Nanobody replacements against a phage virion structural protein

A proline ends the chain of this target, a virion structural protein from unclassified Caudoviricetes, and lies at a site made of strands and loops. Each complex described here is a model, and each binding outcome is a prediction drawn from it rather than a measurement.

Target sequence: MSETLSVKRYIQASEIDDTLSDYIGRTFIVKRNGITTAVTLDKVKTNKIYLKRMGDRQDGFSLPRAEFGKYYQLAP

Starting nanobody: QVQLVESGGGSVQAGGSLRLSCAASGYVSSINIVGWFRQAPGKEREGVAALIVGVGITYYADSVKGRFTVSLDNAKNTVYLQMNSLKPEDTALYYCAAATTIRGTWSNPKNYDYWGQGTQVTVSA

Co-folded model of the target and the binder:
Amino acid sequence: MSETLSVKRYIQASEIDDTLSDYIGRTFIVKRNGITTAVTLDKVKTNKIYLKRMGDRQDGFSLPRAEFGKYYQLAP
Amino acid sequence: QVQLVESGGGSVQAGGSLRLSCAASGYVSSINIVGWFRQAPGKEREGVAALIVGVGITYYADSVKGRFTVSLDNAKNTVYLQMNSLKPEDTALYYCAAATTIRGTWSNPKNYDYWGQGTQVTVSA
């Protein structure tokens, strides 16, 4: 039986690090300074992760892979 | 399977307000993002607003920011689009869309799996 629209499960990025390339194109979220934002996984490199912001702007940025694993969660 | 039904469209004068509803039924727990789209005659369907379910992140097209608000009523499995300060250029058929996997940009219709049949909004000068 269906529950509600608001109950969701998120997976920490570190839990899927070994297979992270399979998630290129998927949305991840991060909560920082009380603000929750969404990004799209663009590229996975040995020590760097490349992301694009999901909003109207087409901004790309990168960060260390360890930081991505620590702070980001895979959206369902 | 998921079904979406829009309602609340109609005719208003410029400066007026309308609230659109998108009632979701079926396997609603599978829905992770809901988007509102619109299509005016002779134009491509464009993203208006979207809401990521659970965390509540919202997105808006620049043309509607400050005037439109998307919200969710969990108890009714219904997503709303409150449209204030309506302009003639807001005239369009408005669609509700939903996806089971959040992927790509919020404003691209191809990233959504389920669609309603639309509700007409007409704003006269």

Numbering is sequential along each chain, not by an antibody scheme. All replacements are in the binder, and each candidate is built on and compared with the current lead, initially the starting nanobody.

1. What follows from p.Gly26Leu and p.Asn32Gly in CDR1 with p.Tyr59Trp in CDR2? Predicted affinity is about unchanged, and the lead stays. Binder Gly26 has no steady contact, Asn32 hydrogen-bonds to target Lys8 and packs against Pro76, and binder Tyr59 rests on target Met54 and Gly55. The candidate has no reliable pose, so contacts cannot explain the tie.

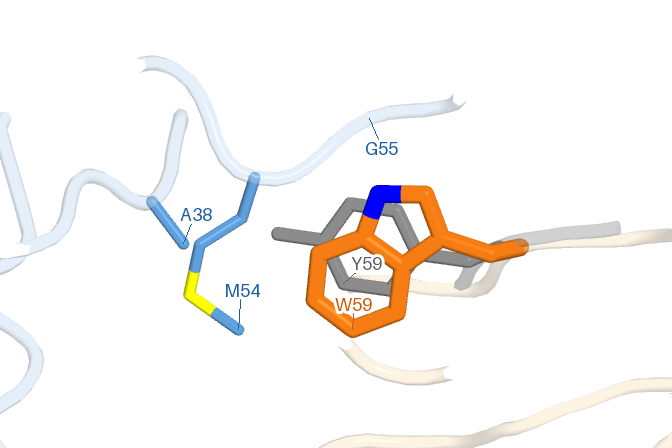
The p.Tyr59Trp site near target Met54 and Gly55, with the old side chain gray, the new one orange and target residues blue. Here and below, any dashes link polar atoms that lie close in one sampled model; a bond that most other predictions lack is treated as absent in the text.

2. How does p.Gly104Leu in CDR3 fare? It is an equivalent predicted binder and is not kept. Glycine only grazes the target, whereas leucine reaches target Lys52 and Gln58. Binder Ile102, however, loses a backbone hydrogen bond with target Thr27, and Thr101 leaves target Arg26. Gains and losses may cancel.

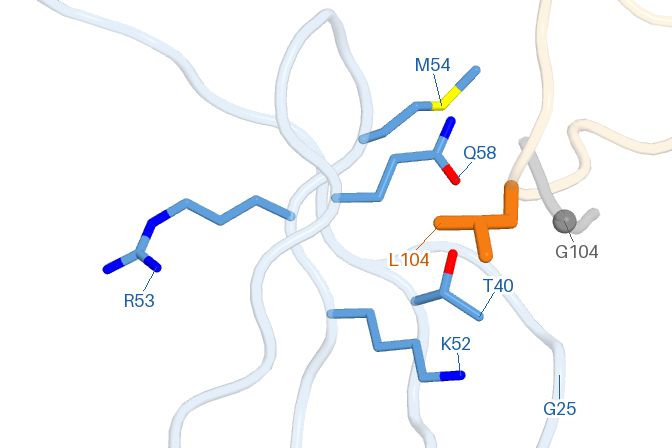
The p.Gly104Leu site with target Gly25, Thr40, Lys52 and Gln58.

3. What do p.Ile52Leu in CDR2 and p.Ile102Ala in CDR3 do? Together they are predicted to strengthen binding, and this candidate becomes the current lead. Both positions give up packing on target Met54, but Ala102 retains backbone hydrogen bonds and packing with target Thr27. Binder Asn32 gains a hydrogen bond to the backbone of target Pro76, and binder Val55 gains contacts with target Tyr10 and Thr36. A smaller residue at 102 may let the loops settle, although neither replacement is tested alone.

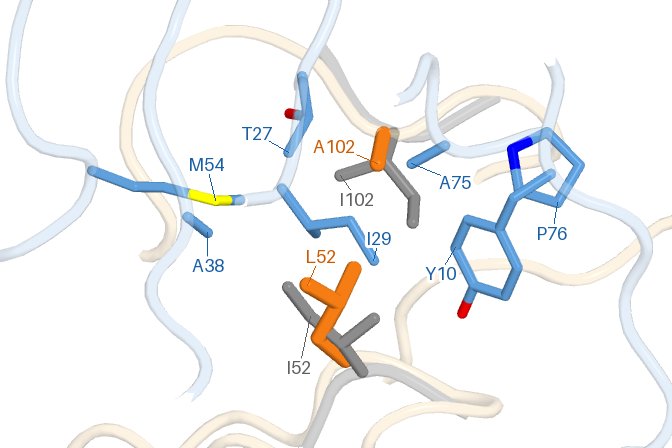
The p.Ile102Ala and p.Ile52Leu sites with target Thr27, Ile29, Met54 and Pro76.

4. What comes of p.Asn32Ser in CDR1 with p.Gly54Asp and p.Ile57Leu in CDR2? Predicted affinity rises, and all three are carried forward. Where glycine barely reaches, binder Asp54 forms a salt bridge with target Lys8 and hydrogen-bonds to the backbone of Val7 and Lys8. Binder Ser32 gives up asparagine's bond to that lysine but keeps the one to target Pro76, while Leu57 extends its packing to target Ala38. The new charge pair is a plausible contributor, though the credit is shared.

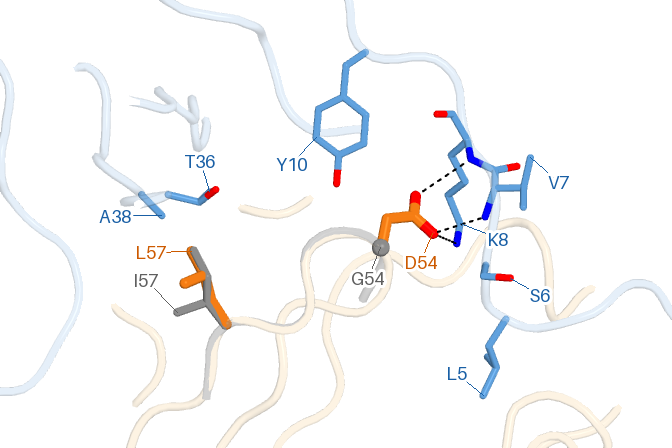
The p.Gly54Asp and p.Ile57Leu sites with target Val7, Lys8, Thr36 and Ala38.

5. Does p.Thr105Ser in CDR3 change anything? Predicted binding holds level, and the lead is retained. Threonine hydrogen-bonds to target Gln58, while serine merely brushes target Gly55. That bond appears to contribute little.

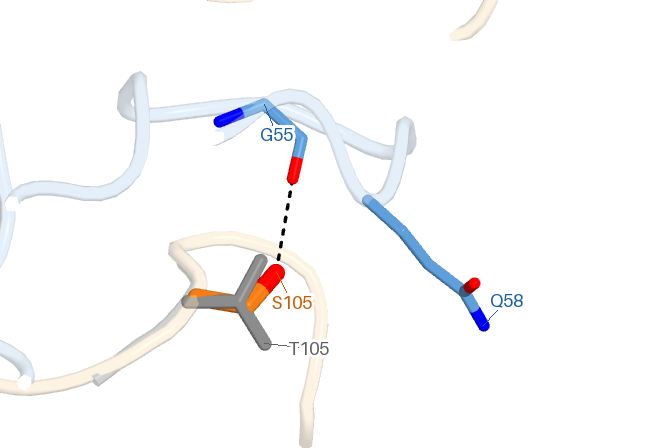
The p.Thr105Ser site with target Gly55 and Gln58.

6. What is the effect of p.Ser30Asp in CDR1 with p.Gly104Ala and p.Trp106Tyr in CDR3? The set is predicted to destabilize the complex greatly and is dropped. In the lead, binder Ser30 scarcely meets the target, Gly104 makes backbone hydrogen bonds with target Gly25 and Thr40, and binder Trp106 lies on target Gly55. No dependable pose emerges to show which change matters.

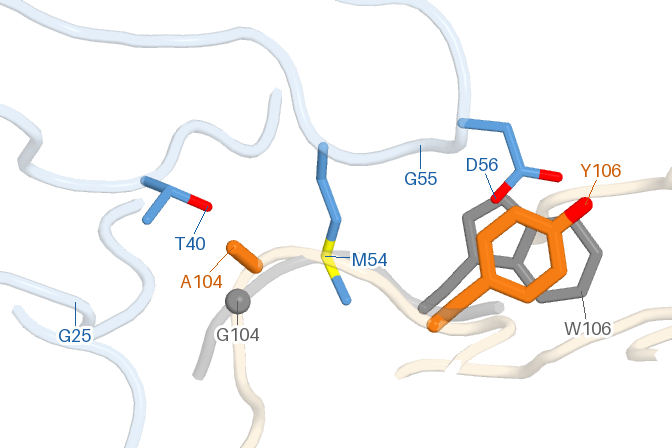
The p.Gly104Ala and p.Trp106Tyr sites with target Gly25, Thr40 and Gly55.

7. How does p.Asp54Gly in CDR2 fare alongside p.Thr101Val and p.Ala102Leu in CDR3? The candidate is a poorer predicted binder, so the lead stands. Glycine forfeits the salt bridge to target Lys8 and the nearby backbone bonds. Binder Val101 still packs against target Arg26, but Leu102 loses the backbone bond with target Pro76, and its CDR3 neighbors lose bonds to target Thr27 and Thr40. The loss could arise in either loop.

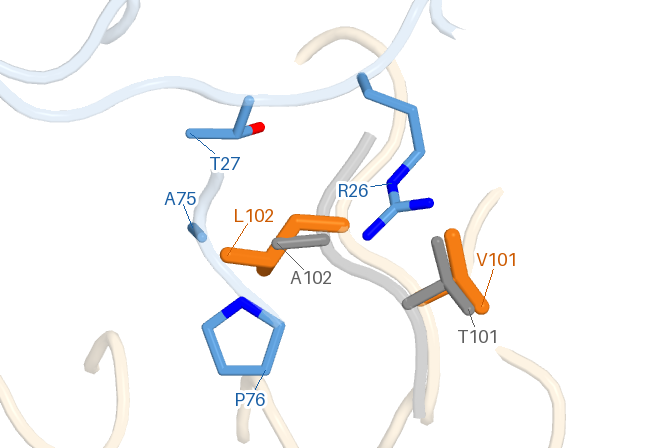
The p.Ala102Leu and p.Thr101Val sites with target Arg26, Thr27 and Pro76.

8. What happens with p.Val28Ser in CDR1 plus p.Thr100Leu and p.Ala102Trp in CDR3? Predicted affinity falls steeply, and none is kept. In the lead, binder Val28 packs against target Glu3 and Thr4, Thr100 grazes target Pro76, and Ala102 sits against target Thr27. Tryptophan may crowd that close backbone pairing, but the candidate's pose is too uncertain to tell.

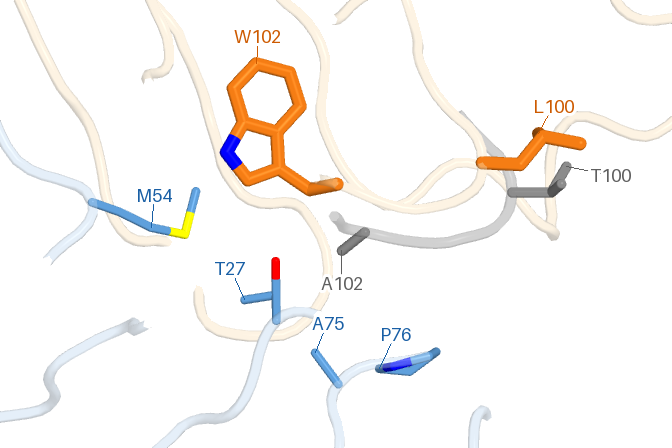
The p.Ala102Trp and p.Thr100Leu sites with target Thr27, Ala75 and Pro76.

9. What results from p.Ser29Asn, p.Leu52Asn and p.Gly104Asn, one in each CDR? They are predicted to weaken binding sharply and are discarded. Binder Ser29 originally hydrogen-bonds to target Glu3, Leu52 lies lightly by target Ile29, and Gly104 bonds through its backbone. Asparagine may suit the nonpolar surroundings of 52 poorly, though there is no trustworthy pose to check.

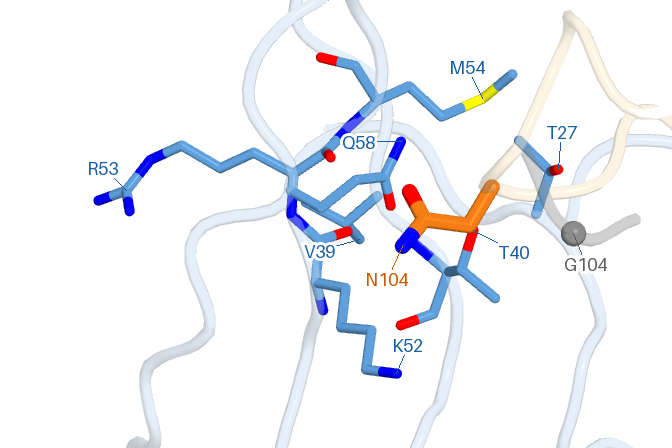
The p.Gly104Asn variant laid onto the earlier design's pose, with target Thr27, Thr40 and Met54.

10. What about p.Ser30Asn in CDR1 with p.Gly104Ile in CDR3? This is a far poorer predicted binder, with no convincing pose, and the lead stays. Binder Ser30 barely reaches target Lys8, so suspicion falls on Gly104 and its bonds to target Gly25 and Thr40. Yet leucine is tolerated there in the starting nanobody, before those bonds form, so any need for glycine would depend on context.

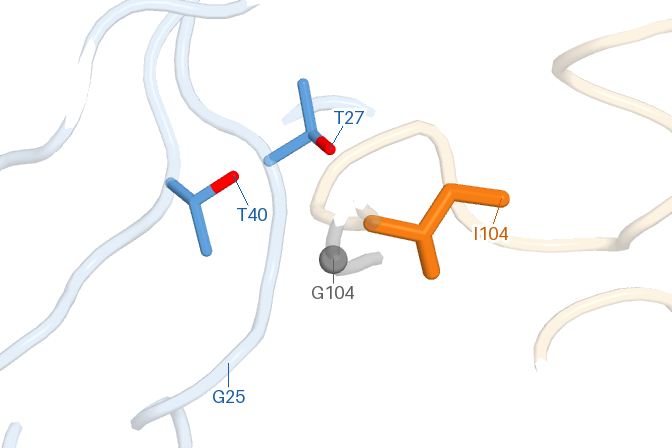
The p.Gly104Ile variant laid onto the earlier design's pose, with target Gly25, Thr27 and Thr40.

11. How does p.Ser29Gly in CDR1 fare? Predicted affinity stays much the same, as does the lead. Serine's hydrogen bond and packing with target Glu3 give way to a faint touch on target Lys8. This contact near the start of the target chain seems dispensable.

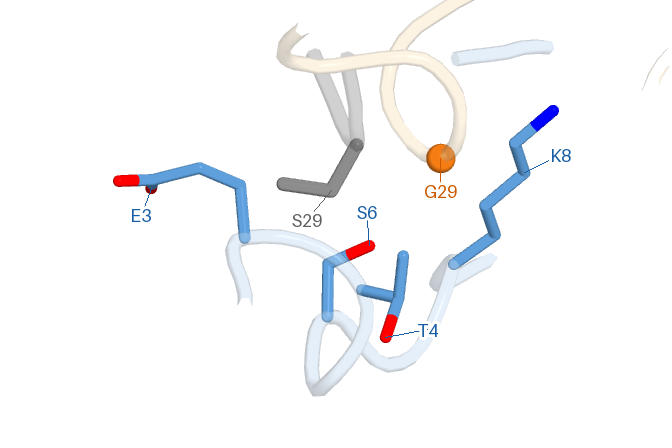
The p.Ser29Gly site with target Glu3 and Lys8.

12. What do p.Ala102His and p.Trp106Leu in CDR3 bring? The pair is predicted to destabilize the complex severely and is set aside. It alters both the residue paired with target Thr27 and Pro76 and the ring covering target Gly55. Crowding at 102 or lost cover at 106 could be responsible, but no reliable pose distinguishes them.

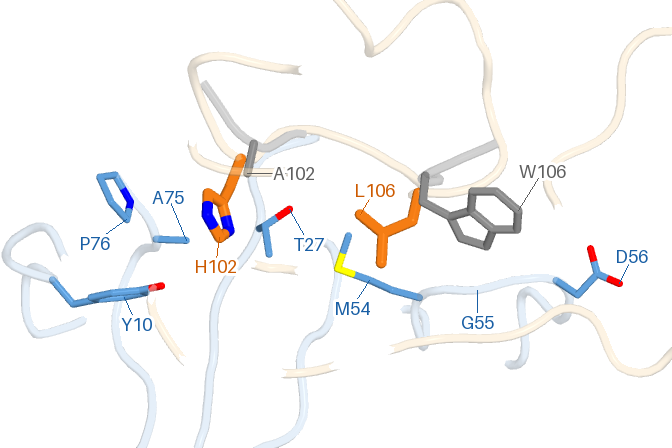
The p.Ala102His and p.Trp106Leu sites with target Thr27, Gly55 and Pro76.

13. What follows from p.Tyr59Phe in CDR2 with p.Thr101Ile and p.Trp106Ser in CDR3? Predicted affinity falls, and the lead is unchanged. Binder Phe59 keeps target Met54 but loses Gly55, and binder Ser106 hardly reaches either. Ile101 preserves packing on target Arg26. The pose shifts, and binder Ile31 and Val53 leave target Leu5. Uncovering Gly55, where a flat ring can lie close to the backbone, may be part of the cost.

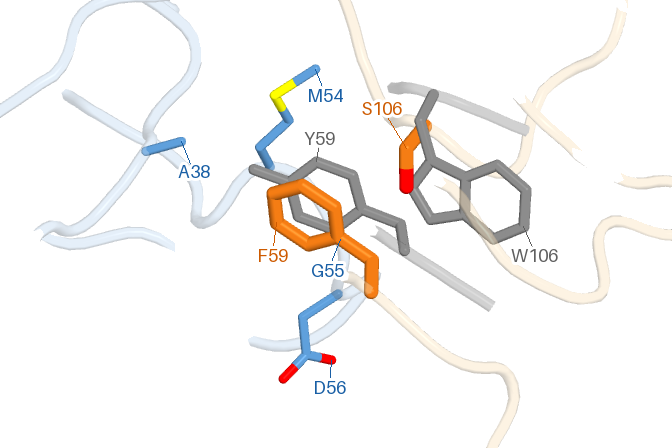
The p.Tyr59Phe and p.Trp106Ser sites with target Met54, Gly55 and Asp56.

14. How do p.Leu52Asp and p.Asp54Tyr in CDR2 fare? They make a much poorer predicted binder and are not adopted. Tyrosine cannot reproduce the salt bridge from binder Asp54 to target Lys8, and aspartate at 52 would put a charge near nonpolar target Ile29 and Ala38. Both explanations are inferences, since the candidate finds no credible pose.

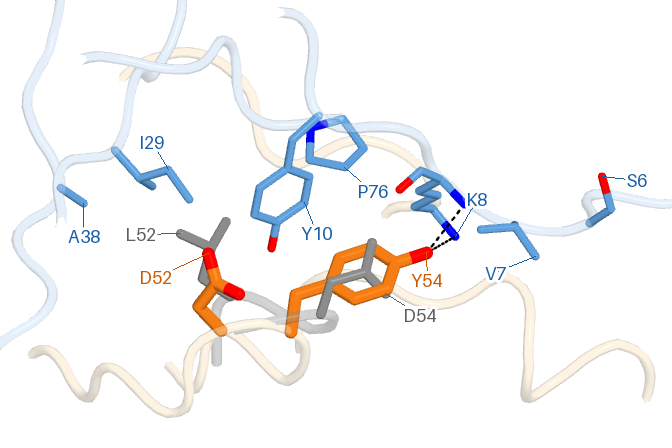
The p.Asp54Tyr and p.Leu52Asp sites with target Lys8, Tyr10, Ile29 and Ala38.

15. What does p.Val55Phe in CDR2 do? It is predicted to strengthen binding greatly and joins the current lead. Valine packs only against target Tyr10, whereas phenylalanine also reaches Ile29, Ala75 and Pro76. As the pose shifts, binder Asp54 gains a hydrogen bond to target Tyr10 and Ser32 packs against target Pro76, while some packing on target Leu5 and Thr37 is lost. This single replacement earns the credit, probably because its ring fills a hydrophobic patch too broad for valine.

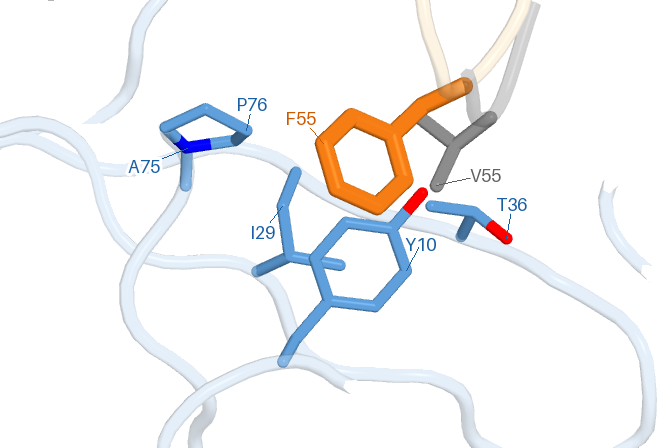
The p.Val55Phe site with target Tyr10, Ile29, Ala75 and Pro76.

16. What comes of p.Gly56Lys in CDR2 with p.Thr101Val in CDR3? Predicted affinity drops sharply, and both are left behind. Neither residue at binder position 56 holds a steady contact, and valine packs on target Arg26 as threonine does. Elsewhere, despite some new contacts, binder Asp54 loses packing with target Lys8 and Tyr10, and Ser32 with target Pro76. Removing glycine may strain CDR2, but the local contacts do not explain the drop.

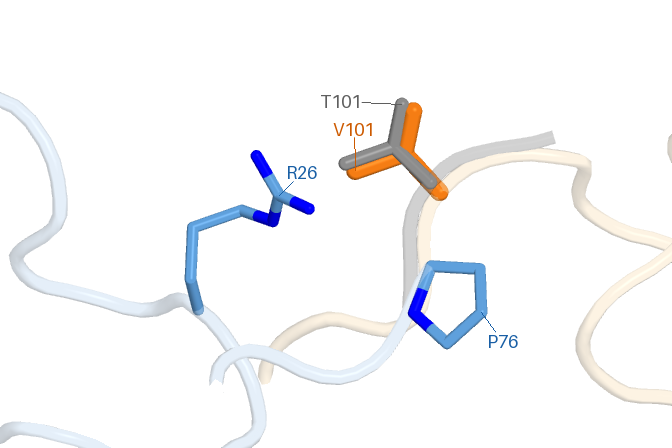
The p.Thr101Val site with target Arg26 and Pro76.

17. What is the effect of p.Ser29Asp and p.Ser32Thr in CDR1 with p.Tyr59Asp in CDR2? They are predicted to weaken binding greatly, and the lead holds. Binder Ser29 only skims target Met1, but Ser32 bonds to target Pro76 and Tyr59 covers target Met54 and Gly55. Aspartate at 59 would trade that ring for a negative charge near target Asp56, a possible penalty that the uncertain pose cannot confirm.

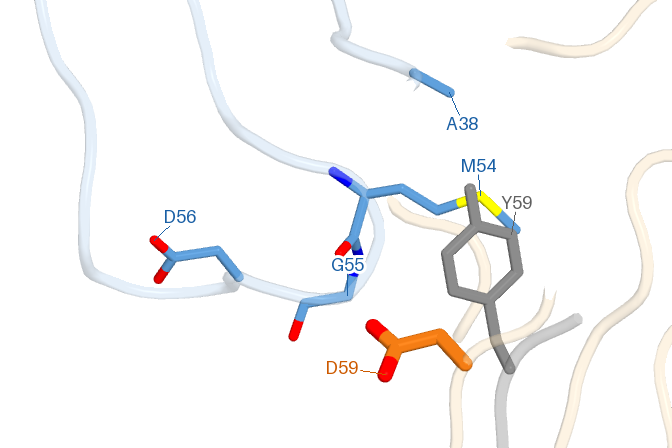
The p.Tyr59Asp site with target Met54, Gly55 and Asp56.

18. How do p.Ser32Trp in CDR1 and p.Trp106Met in CDR3 fare? The pair is predicted to destabilize the complex markedly and is not kept. Binder Trp32 lacks serine's hydrogen bond and spreads over target Tyr10, Thr27, Ile29, Ala75 and Pro76. The pose shifts, and binder Phe55 loses the last two of these, suggesting that the rings compete for one patch. Binder Met106 packs more closely than tryptophan on target Met54 and Gly55, but its separate effect is unknown.

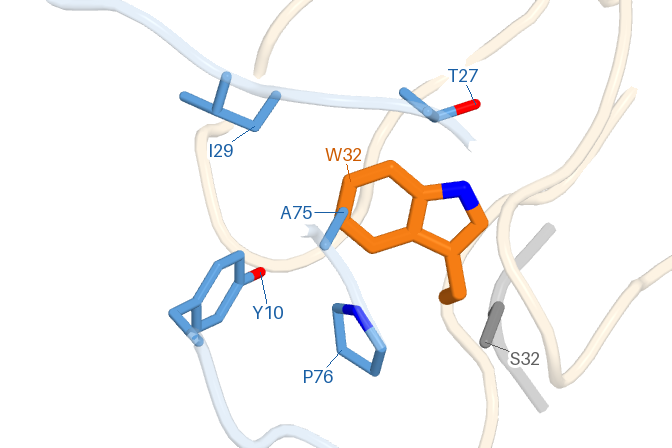
The p.Ser32Trp site with target Tyr10, Ile29, Ala75 and Pro76.

19. Does p.Asn108Asp in CDR3 matter? Predicted binding is essentially unaltered, and the lead remains. Neither side chain makes a steady target contact, which may explain why the charge is tolerated. Binder Leu57 regains packing on target Thr37 without evident benefit.

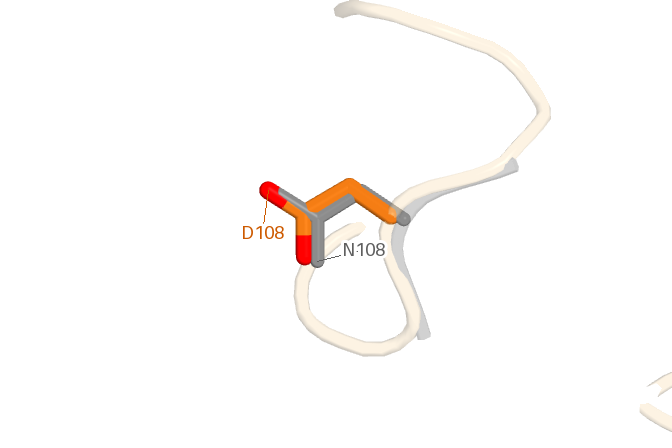
The p.Asn108Asp site, with no target residue close enough to be drawn.

The best design overall is candidate 15, carrying p.Asn32Ser, p.Ile52Leu, p.Gly54Asp, p.Val55Phe, p.Ile57Leu and p.Ile102Ala. It is a far better predicted binder than the starting nanobody, although its modeled interface is only moderately confident.

Final nanobody: QVQLVESGGGSVQAGGSLRLSCAASGYVSSISIVGWFRQAPGKEREGVAALLVDFGLTYYADSVKGRFTVSLDNAKNTVYLQMNSLKPEDTALYYCAAATTARGTWSNPKNYDYWGQGTQVTVSA

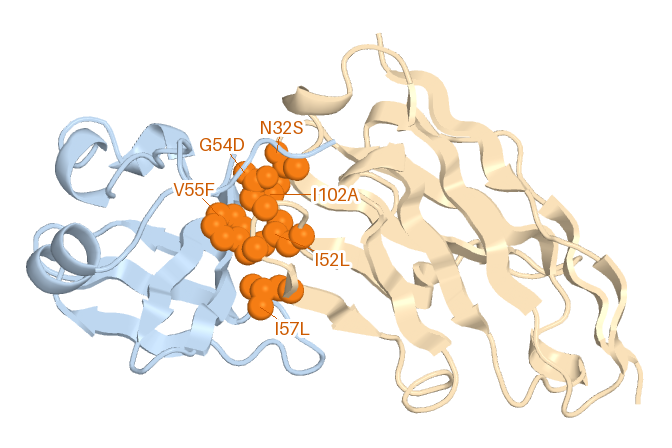
The whole final complex, with the target pale blue, the binder pale orange and side chains that differ from the start as orange spheres.

The predictions most clearly favor an aromatic ring at binder position 55, spanning target Tyr10, Ile29, Ala75 and Pro76. With less certainty, because these changes come in groups, they favor aspartate at 54 for target Lys8 and Tyr10, a small hydrogen-bonding residue at 32 for the backbone of target Pro76, and leucines at 52 and 57, the latter packing on target Thr36 and Ala38.

In CDR3, binder residues 102 to 104 hold target Gly25, Thr27, Thr40 and Pro76 through backbone hydrogen bonds, with alanine at 102 and glycine at 104 the best-supported choices. Binder Tyr59 covers target Met54 and Gly55, and framework Lys65 pairs with target Asp56. Single replacements at binder positions 29, 105 and 108 make little predicted difference.

The models argue against bulk at binder positions 32 or 102, aspartate at 52 or 59, and giving up Asp54, Gly56 or Trp106. Each of these warnings rests on combined replacements, so none is established alone.